# Shaping a minibinder against an ASCH domain protein

The target is an ASCH domain protein from Micrococcaceae, and the sequence here may be just one domain of it. Its binding site spans two helical stretches and nearby loops, mixing hydrophobic patches with acidic side chains.

Target sequence: MQRIEFVQPGELRDRIIASVLSGKKTATSRLAAIFDLEQKEISKPGDRYEVVDSNGSVAGIIEIDEVRIMPLADVGEDVSSAEGGFFEGIEDWRRVHVQGWQSYAAAIQGATSDPNWSITDDTPVVVRFFHLVE

Starting 88-residue minibinder: SEREEIIKEAEEAYNELKEFREKKEKSKEEEKRLFKKLMQIVQKFGKINKKLASELFKAAKEFEGYEEDEYIDRVKEVLEEILKELRK

In silico complex, binder last:
Amino acid sequence: MQRIEFVQPGELRDRIIASVLSGKKTATSRLAAIFDLEQKEISKPGDRYEVVDSNGSVAGIIEIDEVRIMPLADVGEDVSSAEGGFFEGIEDWRRVHVQGWQSYAAAIQGATSDPNWSITDDTPVVVRFFHLVE
Amino acid sequence: SEREEIIKEAEEAYNELKEFREKKEKSKEEEKRLFKKLMQIVQKFGKINKKLASELFKAAKEFEGYEEDEYIDRVKEVLEEILKELRK
Repeated sequence: MQRIEFVQPGELRDRIIASVLSGKKTATSRLAAIFDLEQKEISKPGDRYEVVDSNGSVAGIIEIDEVRIMPLADVGEDVSSAEGGFFEGIEDWRRVHVQGWQSYAAAIQGATSDPNWSITDDTPVVVRFFHLVE
Repeated sequence: SEREEIIKEAEEAYNELKEFREKKEKSKEEEKRLFKKLMQIVQKFGKINKKLASELFKAAKEFEGYEEDEYIDRVKEVLEEILKELRK
């Protein structure tokens, strides 16, 4: 079974996991390019993931319900609302995610052979909607 | 050459990870600096061997969050594989 890690271990990961386990967080977003960097196929409905806690242990299992691949500019409030209460609307969601994804820019520039690659409105984002499996 | 540059960067990263592993208290600032160095190697080496560069990327992501020796050791192992390929 595949594993999913929400941010780095620590207090923020613990809060995100609590939101998943309570059912408040039902979506997660990732650059499409990261799947390619990891040489993994993009998730599909029915896929299950072990949710990894800050100790590296399994805190729960989620199952993918829906996968949307869309330009960054098209990600809307239904996504920001589903991401567990961490964002004050879609503009806050976008700012935080763009800022956080910058750490992967060098790797993506290499993988795409585009030294000028940057995050733009057209950058493909994978949004995965899920539910906690009991 | 580009190959020689990657060898130098991988050797530096390997030695810095070796020292980092032995520290009793590990700095988040140093961890972030090491992660950035690893991403530069992924970028450059990806042109030579995409599969092995992907292994370094995945190992570095795990290292960034977990400071346990096994995660550091995994990154060092992948760097050794990269160096072995570059030195043949």

Every structure and outcome here is computed, so each verdict comes from a predicted interface and not from an experiment. Each candidate is built on, and compared with, the best version so far, called the working design. All changes are in the binder.

1. Does Ser54Glu + Tyr66Arg make the binder stick better? Ser54 hydrogen-bonds to the backbone of target Leu37, while Tyr66 rests on target Glu5 and Pro9 and hydrogen-bonds to Arg13. No, predicted binding is far worse, with no reliable placement on the target. Glutamate cannot donate serine's hydrogen bond, which may be part of the trouble.

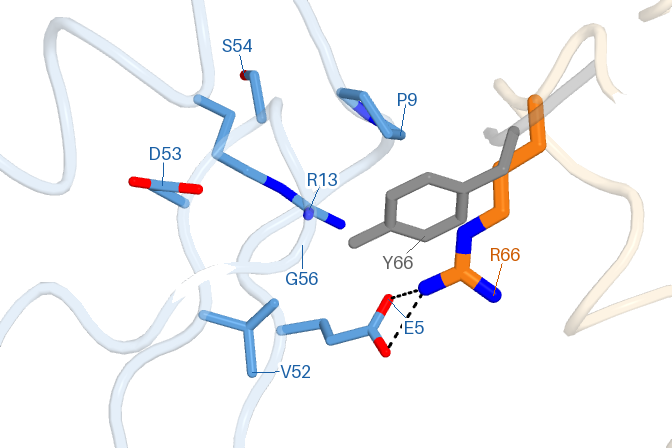
Tyr66Arg near target Glu5, Pro9 and Arg13, with the old side chain gray, the new one orange and target residues blue. Dashes in these pictures mark polar contacts in a single prediction; only those that persist from model to model count as bonds in the text.

2. What does Gln43His + Phe57Trp + Lys58Gln do to binding? Gln43 hydrogen-bonds to target Gln109, Phe57 nestles among target Ile34, Leu37, Glu38, Tyr104 and Ala107, and Lys58 leans on Glu38. It severely impairs modelled binding and leaves the binder's position uncertain. Tryptophan may fit poorly where phenylalanine sat, though the other changes could contribute.

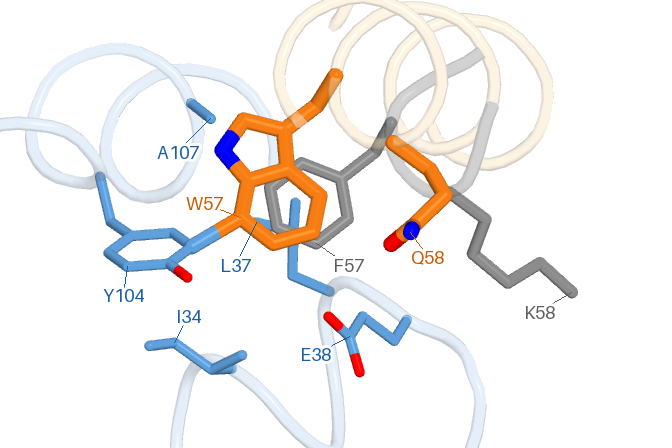
Phe57Trp and Lys58Gln among target Ile34, Leu37, Glu38, Tyr104 and Ala107.

3. Which way does binding move with Lys58Met + Glu62Pro? In the binder's third helix, Lys58 touches target Glu38 and Glu62 lies near the similarly charged target Glu5. Sharply downward, in the prediction. Met58 keeps the Glu38 contact and Pro62 grazes target Gln8, but binder Tyr66 loses its hydrogen bond to target Arg13. Proline may shift the loop that follows.

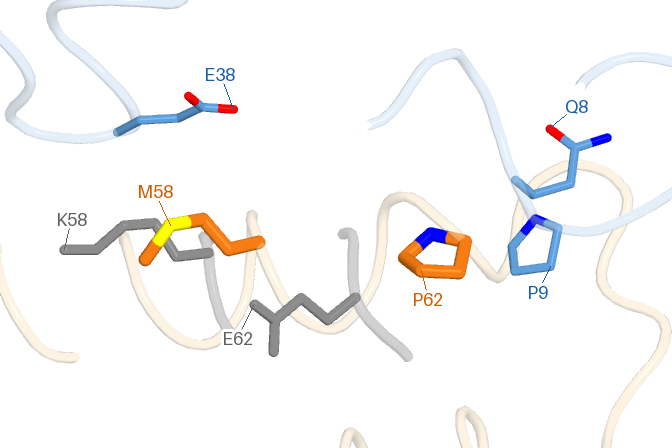
Lys58Met and Glu62Pro beside target Gln8, Pro9 and Glu38.

4. Does Glu62Pro + Lys88Gln tighten the grip? Glu62 sits near target Glu5, and Lys88, the binder's last residue, has no lasting target contact. No, it makes predicted binding worse. Pro62 again brushes target Gln8, and the bond from binder Tyr66 to target Arg13 again disappears, suggesting that proline unsettles this tyrosine.

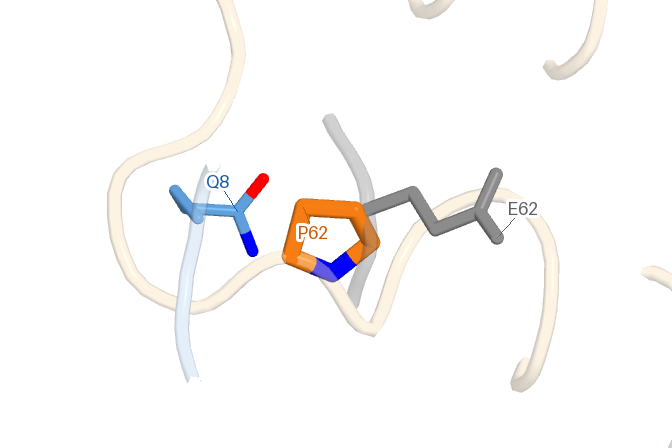
Glu62Pro near target Gln8, with the old binder overlaid on the new pose.

5. How does Gln43Met + Phe57Arg affect binding? Gln43 lies against target Ala106 and Gly110 and bonds to Gln109, while Phe57 spans both helical stretches of the site. It greatly weakens computed binding, and no convincing complex forms. Likely costs are a lost hydrogen bond and a charge placed in largely hydrophobic surroundings.

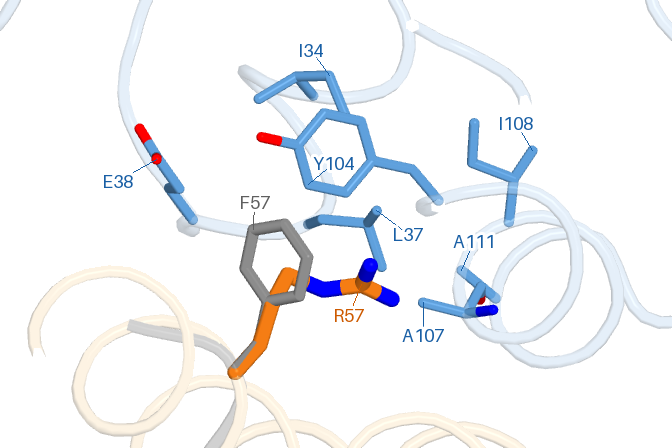
Phe57Arg overlaid on the earlier design's pose, among target Ile34, Leu37, Glu38 and Tyr104.

6. Where does binding go with Glu64His + Gly65Ile + Tyr66Phe? In this binder loop, Glu64 and Gly65 skim target Gln8, and Tyr66 meets target Glu5, Pro9 and Arg13. Predicted binding falls steeply. Ile65 and Phe66 both settle on Glu5, the Arg13 bond is gone, and binder Lys61 leaves target Tyr104. Replacing flexible glycine with a branched residue may distort the loop.

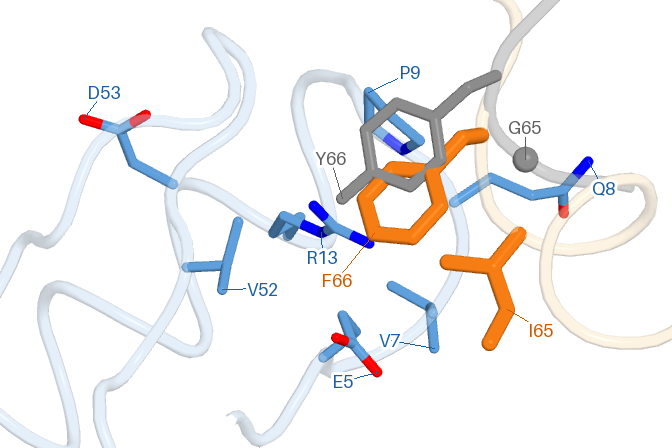
Tyr66Phe and Gly65Ile near target Glu5, Gln8, Pro9 and Arg13.

7. Does Met39Tyr + Lys58Ala + Glu64Lys help the binder hold on? Met39 lightly brushes target Ser103, Ala106 and Ala107, Lys58 rests on target Glu38, and Glu64 just reaches target Gln8. No, modelled binding is much worse, with no dependable arrangement. Tyrosine could crowd the target helix, while alanine probably falls short of Glu38.

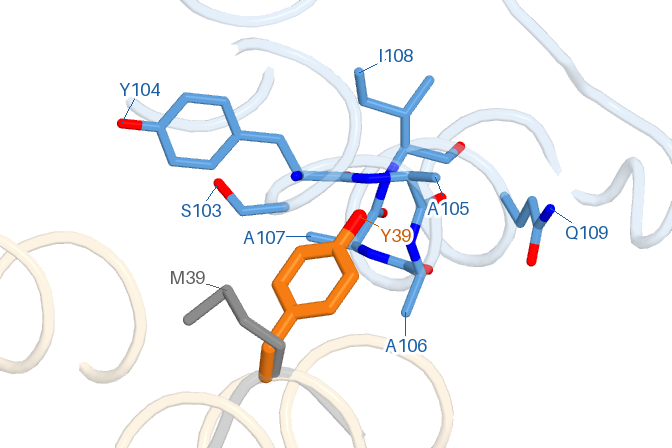
Met39Tyr overlaid on the earlier design's pose, beside target Ser103, Tyr104, Ala106 and Ala107.

8. What does Gln43Leu + Lys51Glu do? Gln43 supplies the hydrogen bond to target Gln109, while Lys51 only grazes target Gln39. It badly impairs predicted binding, and the binder finds no clear position. Leucine's side chain cannot hydrogen-bond, and added negative charge may be unwelcome near the target's acidic stretch.

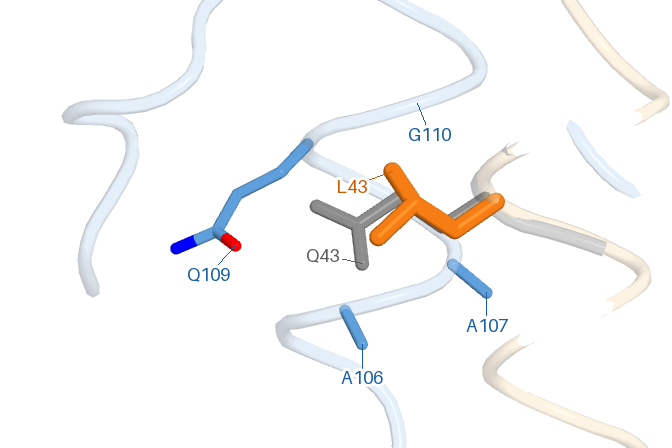
Gln43Leu beside target Ala106, Ala107, Gln109 and Gly110.

9. Which direction does binding take with Gly46Phe + Tyr66Asn? Gly46, in the binder's second helix, makes no consistent contact, whereas Tyr66 engages target Glu5, Pro9 and Arg13. Strongly upward, by prediction, and this becomes the working design. Phe46 lies against target Leu37, Gly110 and Ala111, binder Lys50 now meets target Gln39, and Asn66 hardly reaches Pro9. The new ring probably fills an empty hydrophobic space, although neither change is tested alone.

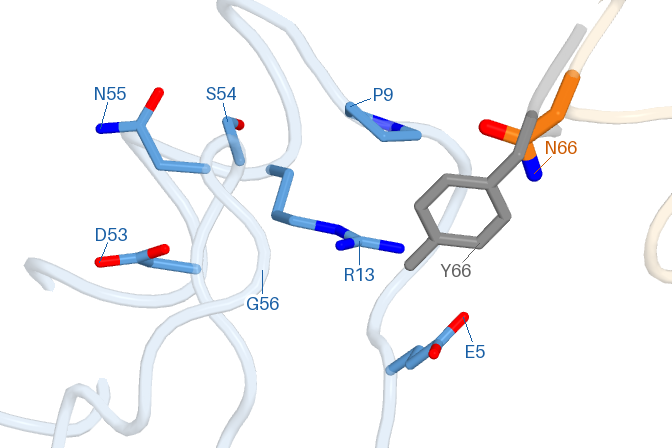
Tyr66Asn near target Glu5, Pro9 and Arg13.

10. Does Glu62Pro + Glu64Asn improve the hold? Glu62 now has no regular target partner, and Glu64 only skims target Ser103 and Tyr104. No, predicted binding stays roughly where it was, so the working design stands. Both new residues graze target Gln8. Proline may be tolerated now because binder Tyr66 is no longer there to disturb.

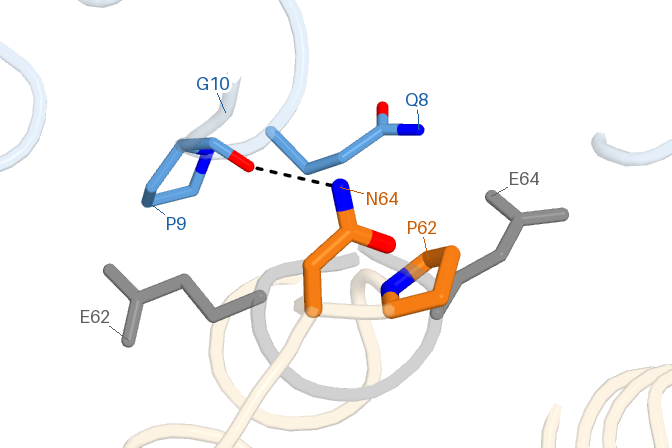
Glu64Asn and Glu62Pro near target Gln8, Pro9 and Gly10, with the old binder overlaid on the new pose.

11. What is the effect of Gln43Phe + Lys50Arg + Lys51Glu? Gln43 bonds to target Gln109, Lys50 rests on target Gln39, and Lys51 has no stable contact. It heavily impairs computed binding, leaving no trustworthy complex to inspect. Trading glutamine's polar amide for a bulky ring is one plausible cause.

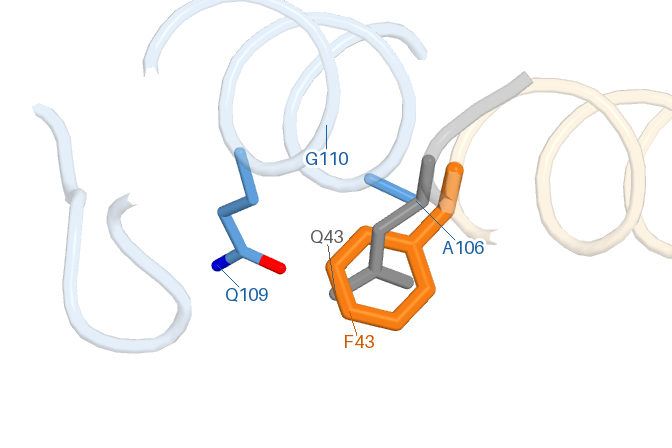
Gln43Phe beside target Ala106, Gln109 and Gly110.

12. Which way does Phe57Val + Lys58Ser + Lys61Leu push binding? Phe57 bridges the site's helical stretches, Lys58 touches target Glu38, and Lys61 forms a salt bridge with that glutamate. Far downward, in the model. Val57 retains only target Leu37, and Leu61 touches target Glu38 and Tyr104 with no charge to pair. New hydrogen bonds, from Ser58 to Glu38 and binder Ser54 to target Gln39, apparently cannot repay those losses.

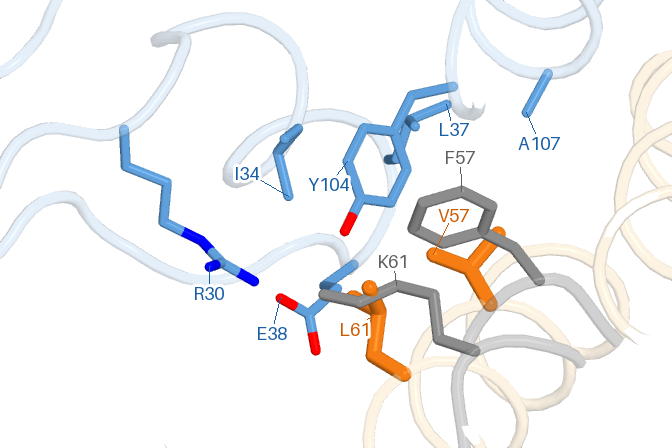
Lys61Leu and Phe57Val among target Arg30, Leu37, Glu38 and Tyr104.

13. Does Lys36Asn + Val42Ile + Glu64Asn make the binder stick better? Val42 sits on target Ala107, Lys36 has no settled contact, and Glu64 brushes target Ser103 and Tyr104. Yes, it improves predicted binding, and all three changes join the working design. Ile42 stays on Ala107, while binder Met39 and Ser54 gain packing against target Tyr104 and Glu38, respectively. Binder Gln43 slips off target Gly110, and binder Phe57 off Ala107. The larger isoleucine may reseat the helices, but its contribution is not isolated.

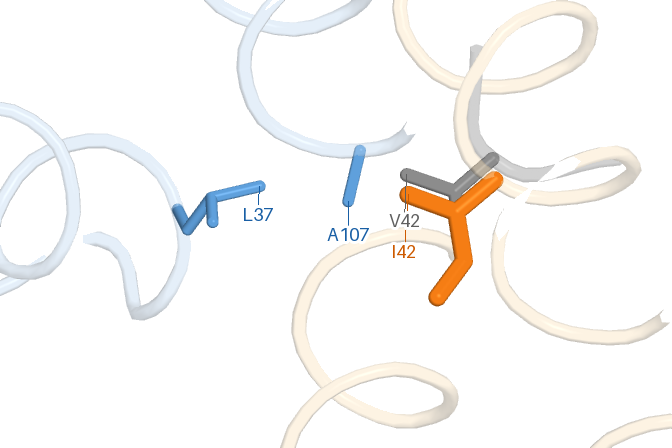
Val42Ile beside target Leu37 and Ala107.

14. What does Ile42Ser + Gln43Tyr + Phe57Leu do to binding? Ile42 covers target Ala107, Gln43 bonds to target Gln109, and Phe57 presses on target Leu37, Glu38 and Tyr104. It drastically weakens modelled binding, with no credible docking. Shrinking two hydrophobic side chains while replacing the amide probably removes too much support.

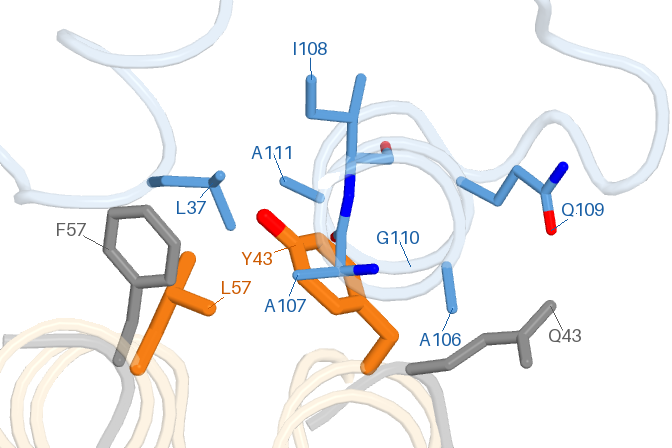
Gln43Tyr and Phe57Leu overlaid on the earlier design's pose, near target Leu37, Ala106, Ala107 and Gln109.

15. Where does binding move with Ser54Gly + Asn66Leu? Ser54 hydrogen-bonds to the backbone of target Leu37 and Glu38, and Asn66 scarcely meets target Pro9. Downward, according to the prediction. Leu66 now rests on Pro9, but Gly54 only grazes Leu37, and binder Lys50 loses target Gln39. The missing serine hydroxyl likely outweighs the added loop contact.

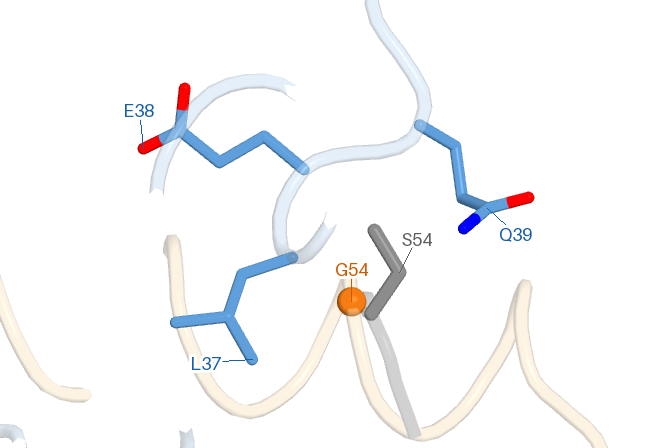
Ser54Gly beside target Leu37, Glu38 and Gln39.

16. Does Met39Asn + Gln43Thr strengthen binding? Met39 lies on target Tyr104, and Gln43 contacts target Ala106 and Gln109. No, predicted binding is far worse, and the binder's placement is unresolved. Asparagine is probably a poor substitute for methionine against an aromatic ring, and threonine may be too short to reach Gln109.

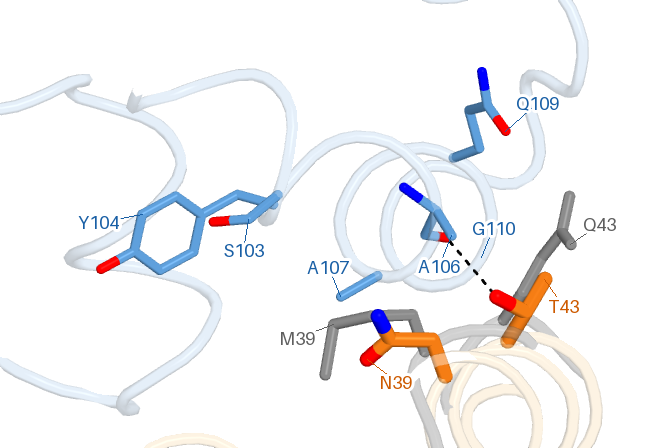
Gln43Thr and Met39Asn near target Tyr104, Ala106 and Gln109.

The best design overall is candidate 13, which carries Lys36Asn + Val42Ile + Gly46Phe + Glu64Asn + Tyr66Asn and is predicted to bind far better than the starting binder.

Final sequence: SEREEIIKEAEEAYNELKEFREKKEKSKEEEKRLFNKLMQIIQKFFKINKKLASELFKAAKEFNGNEEDEYIDRVKEVLEEILKELRK

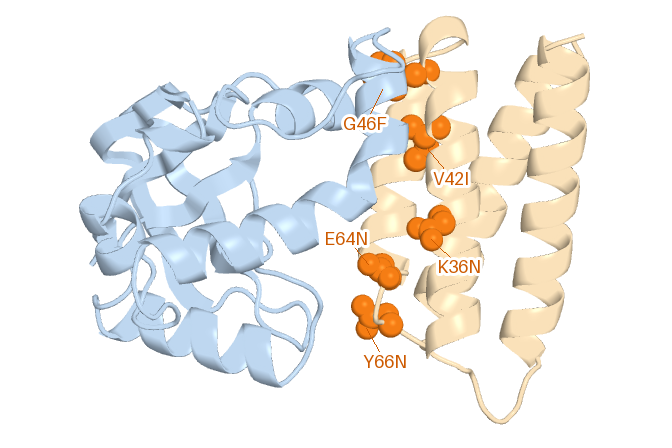
The final complex, with the target pale blue, the binder pale orange and side chains that differ from the start as orange spheres.

The predictions favor a hydrophobic face across the binder's second and third helices. Phenylalanines at 46 and 57 both meet target Leu37, Ile42 covers target Ala107, and Phe35 and Met39 lie on target Tyr104. Around that face they favor specific polar partners: Gln43 for target Gln109, a small hydrogen-bond donor, Ser54, for the target backbone, and positively charged Lys61 for target Glu38, with Lys58 packed alongside. Contacts from the binder loop around position 66 appear dispensable once Phe46 is present.

The predictions argue against replacing binder Gln43, Ser54, Phe57 or Lys58, and against proline at 62 while Tyr66 holds the target. Every candidate that does so fares worse, though always with other changes present, so the cost at each position remains an inference.